# Mutating an antibody Fv against a FimD/PapC C-terminal domain

The site on this target, a FimD/PapC C-terminal domain-containing protein from Enterobacter asburiae, posed a problem of mixed chemistry. Its loops and strands set charged side chains among prolines, leucines and aromatic rings, so a binder had to cover nonpolar surface without leaving polar groups buried and unpaired.

Target sequence: MLVTLKRPNCLPVPFGAIATSSDPVMSGIVDETGTVYLAGIGETAQISVKWGNGTGQQCRASITQQSANQTESPNGIRSVSELCQQD

Starting antibody Fv: VH: QVQLQQSGPELVRPGVSVKISCKGSGYTFTDNNMHWVKQSHAESLEWIGVIDPEDGLINYNQKFKDKATMTVDISSSTAYLELARLTSEDSAIYYCARDARNRQYIEYWGQGTLVTVSS VL: DIVMTQTPKFLLVSAGDKVTITCKASQSIYSIVTWYQQKPGQSPKLLIYYASNRAAGVPDRFTGSGYGTDFTFTISTVQAEDLAVYFCQQLYDAPATFGGGTKVEIK

Residues are numbered sequentially along each chain, not by an antibody scheme. Every structure and outcome here reflects a computed view of the interface, not a laboratory measurement.

## Trial 1: light-chain L91W and Y92H

The light-chain L91W/Y92H variant was expected to bind less tightly than the starting design. Light-chain Leu91 had rested against target Leu11, while Tyr92 lay on target Pro14 and hydrogen-bonded through its backbone to target Arg7. The variant gave no reliable pose, and neither mutation could be blamed individually.

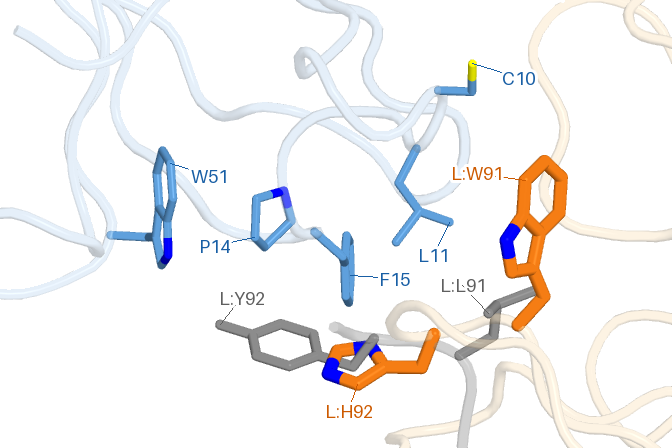
Light-chain L91W and Y92H near target Leu11, Pro14 and Trp51, with old side chains gray, new ones orange and target residues blue. Dashes in these pictures mark polar contacts in a single prediction; some don't hold up in repeat predictions, and the text doesn't count them.

## Trial 2: heavy-chain N33D

Heavy-chain N33D produced weaker predicted binding. Heavy-chain Asn33 had hydrogen-bonded to the backbone of target Cys10, and the mutant could not be placed with confidence. Aspartate has a similar shape but lacks the amide donor, which may have been needed here.

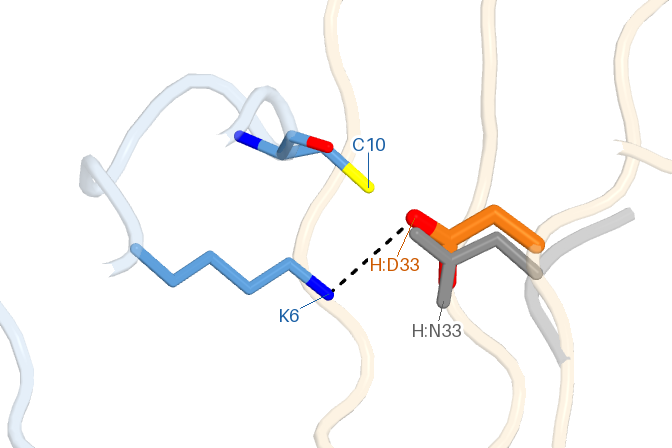
Heavy-chain N33D with target Lys6 and Cys10.

## Trial 3: heavy-chain N33F and light-chain I32V

Versus the running best, heavy-chain N33F with light-chain I32V was predicted to bind far worse. No dependable pose emerged. A phenyl ring could not reproduce the asparagine's hydrogen bond to target Cys10, and valine shortened a side chain that had only grazed target Phe15. Their effects were not separated.

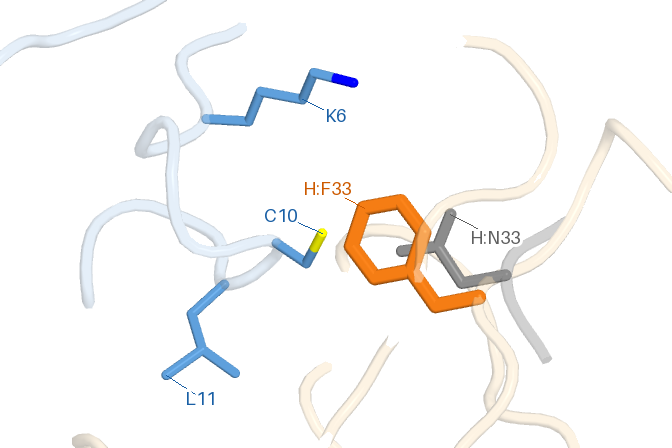
Heavy-chain N33F with target Lys6, Cys10 and Leu11.

## Trial 4: light-chain D93M

There was reason to expect that light-chain D93M made binding neither stronger nor weaker. The aspartate's salt bridge to target Arg7 disappeared, and methionine merely brushed target Lys6 and Cys10. The binder also adopted a different pose, so the tie said little about that bridge's value. The starting design remained the running best.

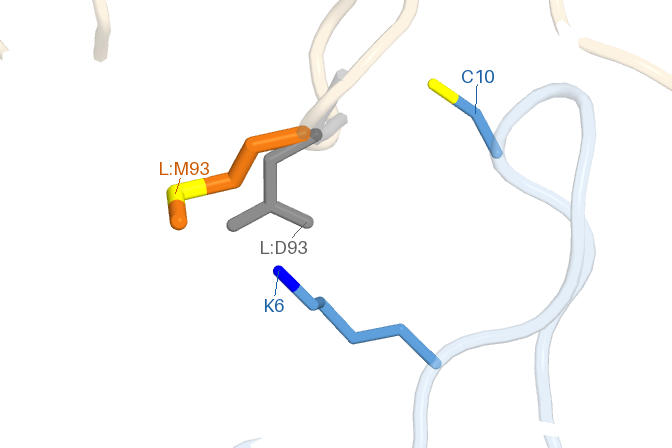
Light-chain D93M with target Lys6 and Cys10, the old binder overlaid on the new pose.

## Trial 5: light-chain N53K and A96G

Light-chain N53K with A96G was modelled as an affinity-enhancing change, and the variant became the running best. Light-chain Asn53 had made no steady contact, whereas the longer, positive lysine formed a salt bridge with target Glu32. Light-chain position 96 had no stable partner before or after.

Elsewhere, heavy-chain Asn59 lost its hydrogen bond to the backbone of target Asn9, and light-chain Leu91 loosened from target Leu11. The new charge pair was a plausible source of the gain, although a contribution from glycine could not be excluded.

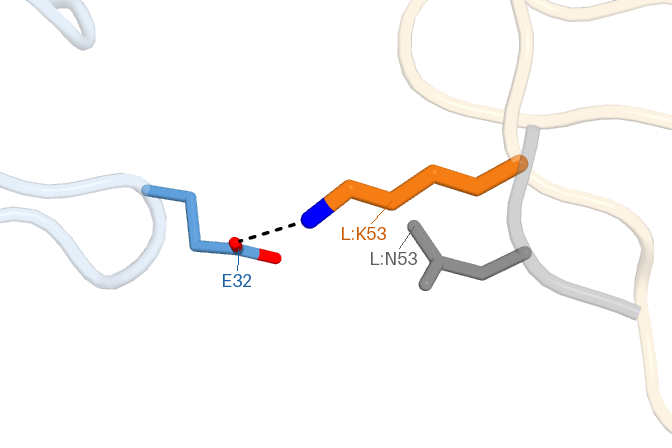
Light-chain N53K with target Glu32.

## Trial 6: heavy-chain D55M

Against the running best, heavy-chain D55M was predicted to make a better binder, and it was kept. The position exchanged a salt bridge with target Lys6 for packing against target Leu83, a natural partner for a flexible nonpolar side chain. The exchange may have cost little because target Lys6 retained its bridge to heavy-chain Asp52 and gained a hydrogen bond with heavy-chain Asn33.

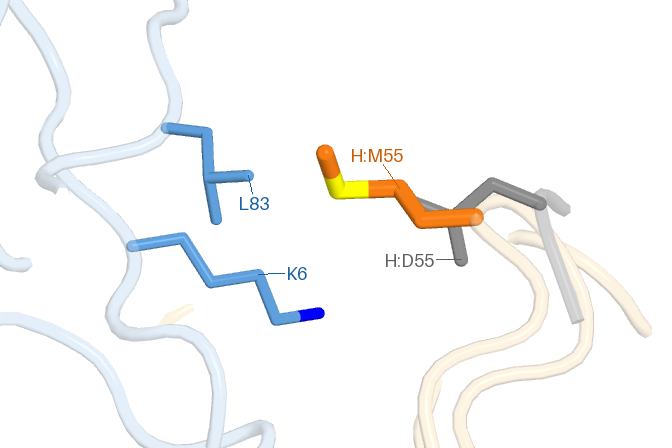
Heavy-chain D55M with target Lys6 and Leu83.

## Trial 7: heavy-chain R103P

The heavy-chain R103P variant was expected to bind much less tightly than the running best. Arginine had lain against target Thr33, while proline met target Pro12. The heavy-chain Asn33 bond to target Lys6 and the light-chain Ala94 contact with target Asn9 were lost, although both target residues found other polar partners. Proline restricts the backbone and may have reshaped CDR-H3.

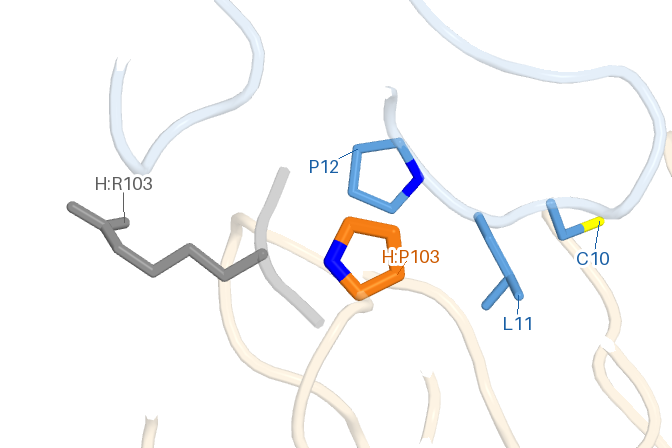
Heavy-chain R103P with target Cys10, Leu11 and Pro12, the old binder overlaid on the new pose.

## Trial 8: heavy-chain N33G

Heavy-chain N33G weakened computed binding. Removing the side chain eliminated its hydrogen bonds to target Lys6 and the Cys10 backbone. Heavy-chain Glu54 and Met55 gained contacts, but the light chain lost others, including the Lys53 bridge to target Glu32. Together with the aspartate result, this suggested that the neutral amide helped seat the binder.

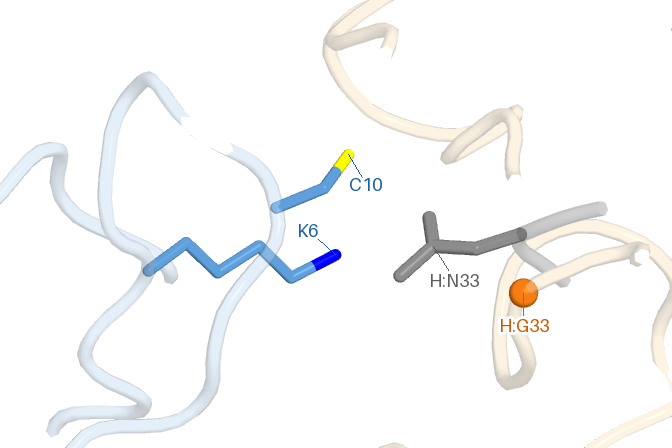
Heavy-chain N33G with target Lys6 and Cys10.

## Trial 9: heavy-chain R103H

Versus the running best, heavy-chain R103H was predicted to bind about equally well, and it was not adopted. Histidine preserved the packing against target Thr33 and also lay against Glu32. The arginine's original salt bridge to target Glu32 was already absent by this stage, which may explain why its charge was dispensable.

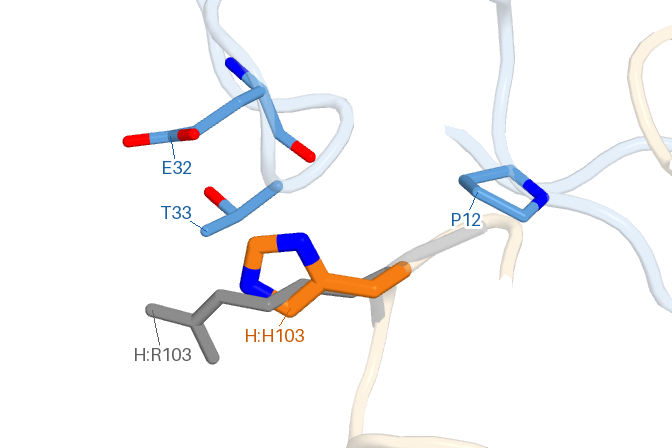
Heavy-chain R103H with target Pro12, Glu32 and Thr33.

## Trial 10: light-chain S31W

There was reason to expect that light-chain S31W made binding weaker. Tryptophan packed against target Phe15, which serine had scarcely reached. However, light-chain Tyr30 lost its hydrogen bond to the backbone of target Trp51, and light-chain Tyr92 lost its packing on that residue. The large ring apparently gained its contact at its neighbours' expense.

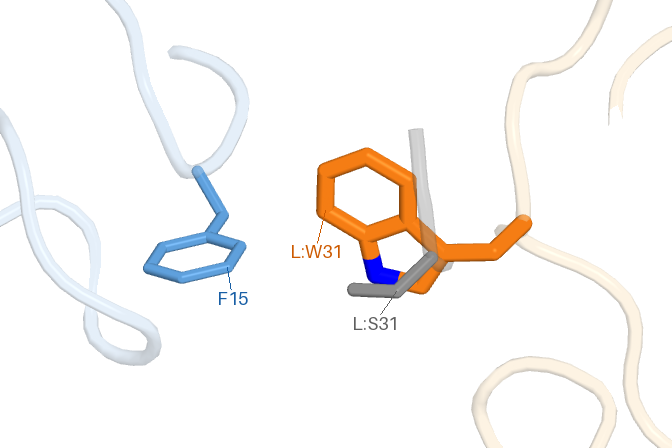
Light-chain S31W with target Phe15.

## Trial 11: heavy-chain Q104S and light-chain Y30M

Heavy-chain Q104S with light-chain Y30M enhanced predicted affinity, and both were carried forward. Glutamine had packed against target Pro12 and hydrogen-bonded to the Phe15 backbone, whereas serine only skimmed Pro12. Methionine replaced the tyrosine's bond to the target Trp51 backbone with packing on target Gly16.

Light-chain Tyr50 gained contact with target Phe15, and heavy-chain Asn102 moved from target Thr33 to Thr4. Target Lys6 exchanged heavy-chain Asn33 and Asp52 for Glu54. Slimmer side chains may have let the loops settle differently, but neither mutation was tested alone.

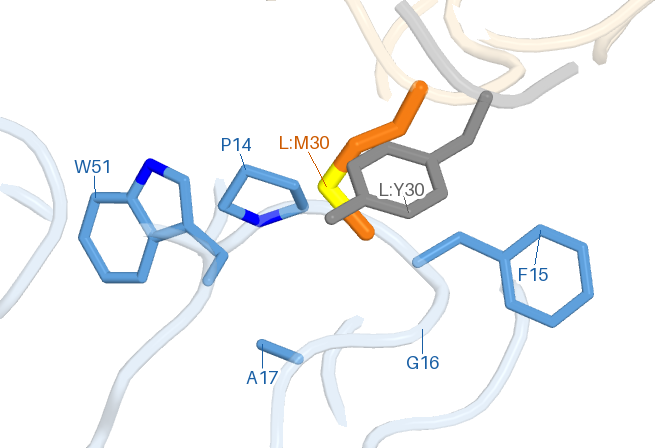
Light-chain Y30M with target Phe15, Gly16 and Trp51.

## Trial 12: heavy-chain N59D

Against the running best, heavy-chain N59D was predicted to give a better binder, and it was retained. Both side chains packed against target Asn9, so the differences lay elsewhere. Target Lys6 returned from heavy-chain Glu54 to Asn33 and Asp52, and heavy-chain Asn102 regained target Thr33. This restored network may have accounted for the gain, though the local contact did not explain it.

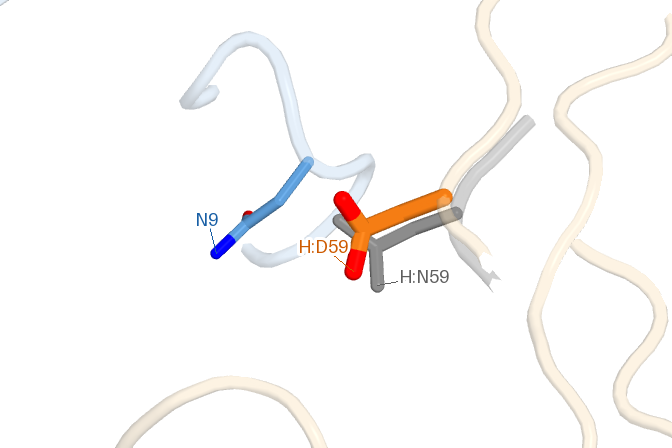
Heavy-chain N59D with target Asn9.

## Trial 13: heavy-chain D59Y

The heavy-chain D59Y variant was expected to bind about as well as the running best, which kept its aspartate. Tyrosine likewise rested on target Asn9. That a neutral ring served equally well argued against negative charge as the reason for the preceding gain.

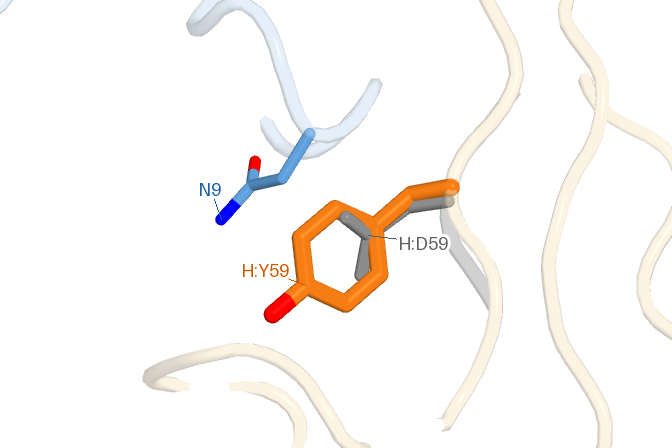
Heavy-chain D59Y with target Asn9.

## Trial 14: heavy-chain D59G and light-chain D93F

Heavy-chain D59G with light-chain D93F produced much weaker predicted binding. Glycine left only glancing contact with target Asn9 and Cys10. Phenylalanine lay against target Gln57 but forfeited the salt bridge to target Arg7 and a hydrogen bond to Asn9. Among other rearrangements, heavy-chain Asn33 lost target Lys6. Loosening one target loop from both chains probably contributed, although each mutation's share was unknown.

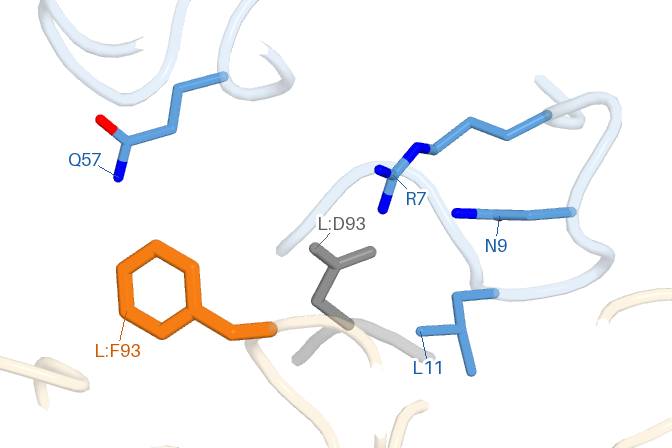
Light-chain D93F with target Arg7, Asn9 and Gln57.

## Trial 15: light-chain I32L and L91F

Versus the running best, light-chain I32L with L91F was computed to bind worse. Light-chain position 32 switched from target Phe15 to Pro14, and phenylalanine packed against target Leu11, which leucine had hardly touched. Heavy-chain Asn102 lost target Thr4. The added packing seemingly did not offset these losses, and the responsible mutation was not isolated.

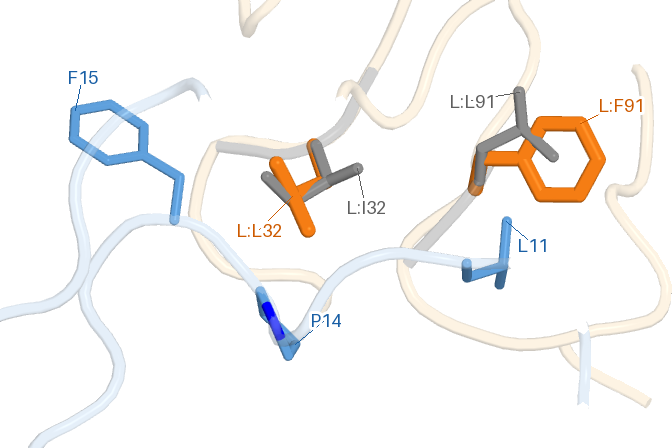
Light-chain I32L and L91F with target Leu11, Pro14 and Phe15.

## Trial 16: light-chain A94R

Light-chain A94R was modelled as a strongly affinity-reducing change. Alanine had fitted against target Asn9, whereas arginine only brushed Asn9 and Leu11. Light-chain Asp93 lost its hydrogen bond to target Asn9, and target Lys6 again left heavy-chain Asn33 and Asp52 for Glu54. A long cation was probably ill suited to a close contact near target Lys6 and Arg7.

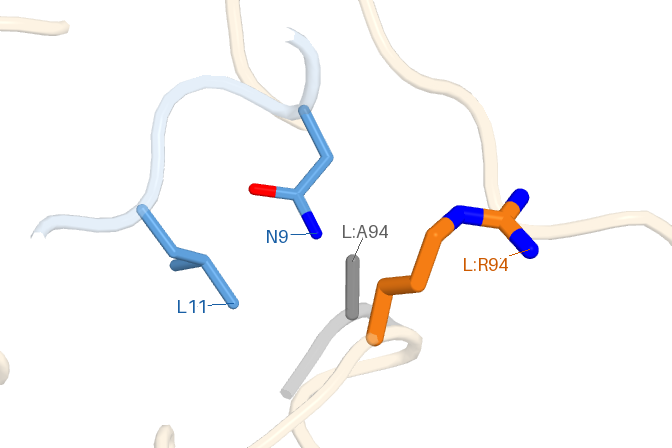
Light-chain A94R with target Asn9 and Leu11.

## The resulting design

The overall best came from trial 12 and carried heavy-chain D55M, N59D and Q104S with light-chain Y30M, N53K and A96G. It was predicted to bind far better than the start, with a confidently modelled interface.

Final sequence: VH: QVQLQQSGPELVRPGVSVKISCKGSGYTFTDNNMHWVKQSHAESLEWIGVIDPEMGLIDYNQKFKDKATMTVDISSSTAYLELARLTSEDSAIYYCARDARNRSYIEYWGQGTLVTVSS VL: DIVMTQTPKFLLVSAGDKVTITCKASQSIMSIVTWYQQKPGQSPKLLIYYASKRAAGVPDRFTGSGYGTDFTFTISTVQAEDLAVYFCQQLYDAPGTFGGGTKVEIK

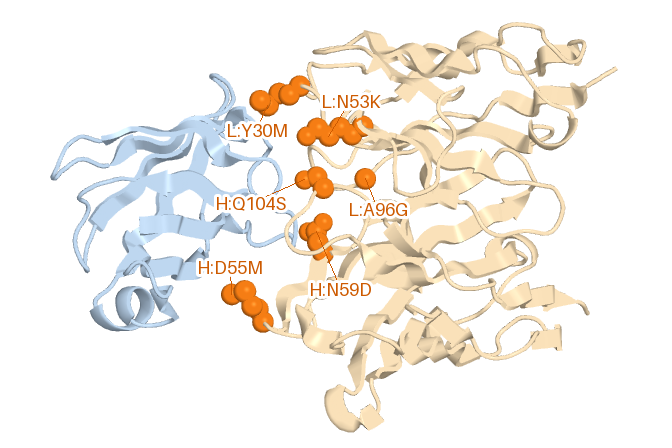
The final complex, with the target pale blue, the binder pale orange and side chains that differ from the start as orange spheres.

## What this target wants from a binder

The predictions favored a polar grip on the target stretch from Lys6 to Cys10. Heavy-chain Asn33 supplied an amide for target Lys6 and the Cys10 backbone, while heavy-chain Asp52 and light-chain Asp93 supplied acids for target Lys6 and Arg7. Target Asn9 was covered by the small light-chain Ala94 and by heavy-chain position 59, where aspartate or tyrosine served. Elsewhere, light-chain Lys53 offered target Glu32 a positive partner.

They also favored nonpolar packing around these bonds: heavy-chain Met55 on target Leu83, light-chain Met30 on target Gly16 and Trp51, light-chain Ile32 and Tyr50 on target Phe15, and light-chain Tyr92 on target Pro14 and Trp51.

They disfavored every tested replacement of heavy-chain Asn33, proline at heavy-chain 103, arginine at light-chain 94 and tryptophan at light-chain 31. Aromatic residues at light-chain 91 and 93 also fared poorly, though these were tried only alongside other mutations. Extra bulk sometimes added a contact while predicted binding fell, so a new contact had to be weighed against those it displaced.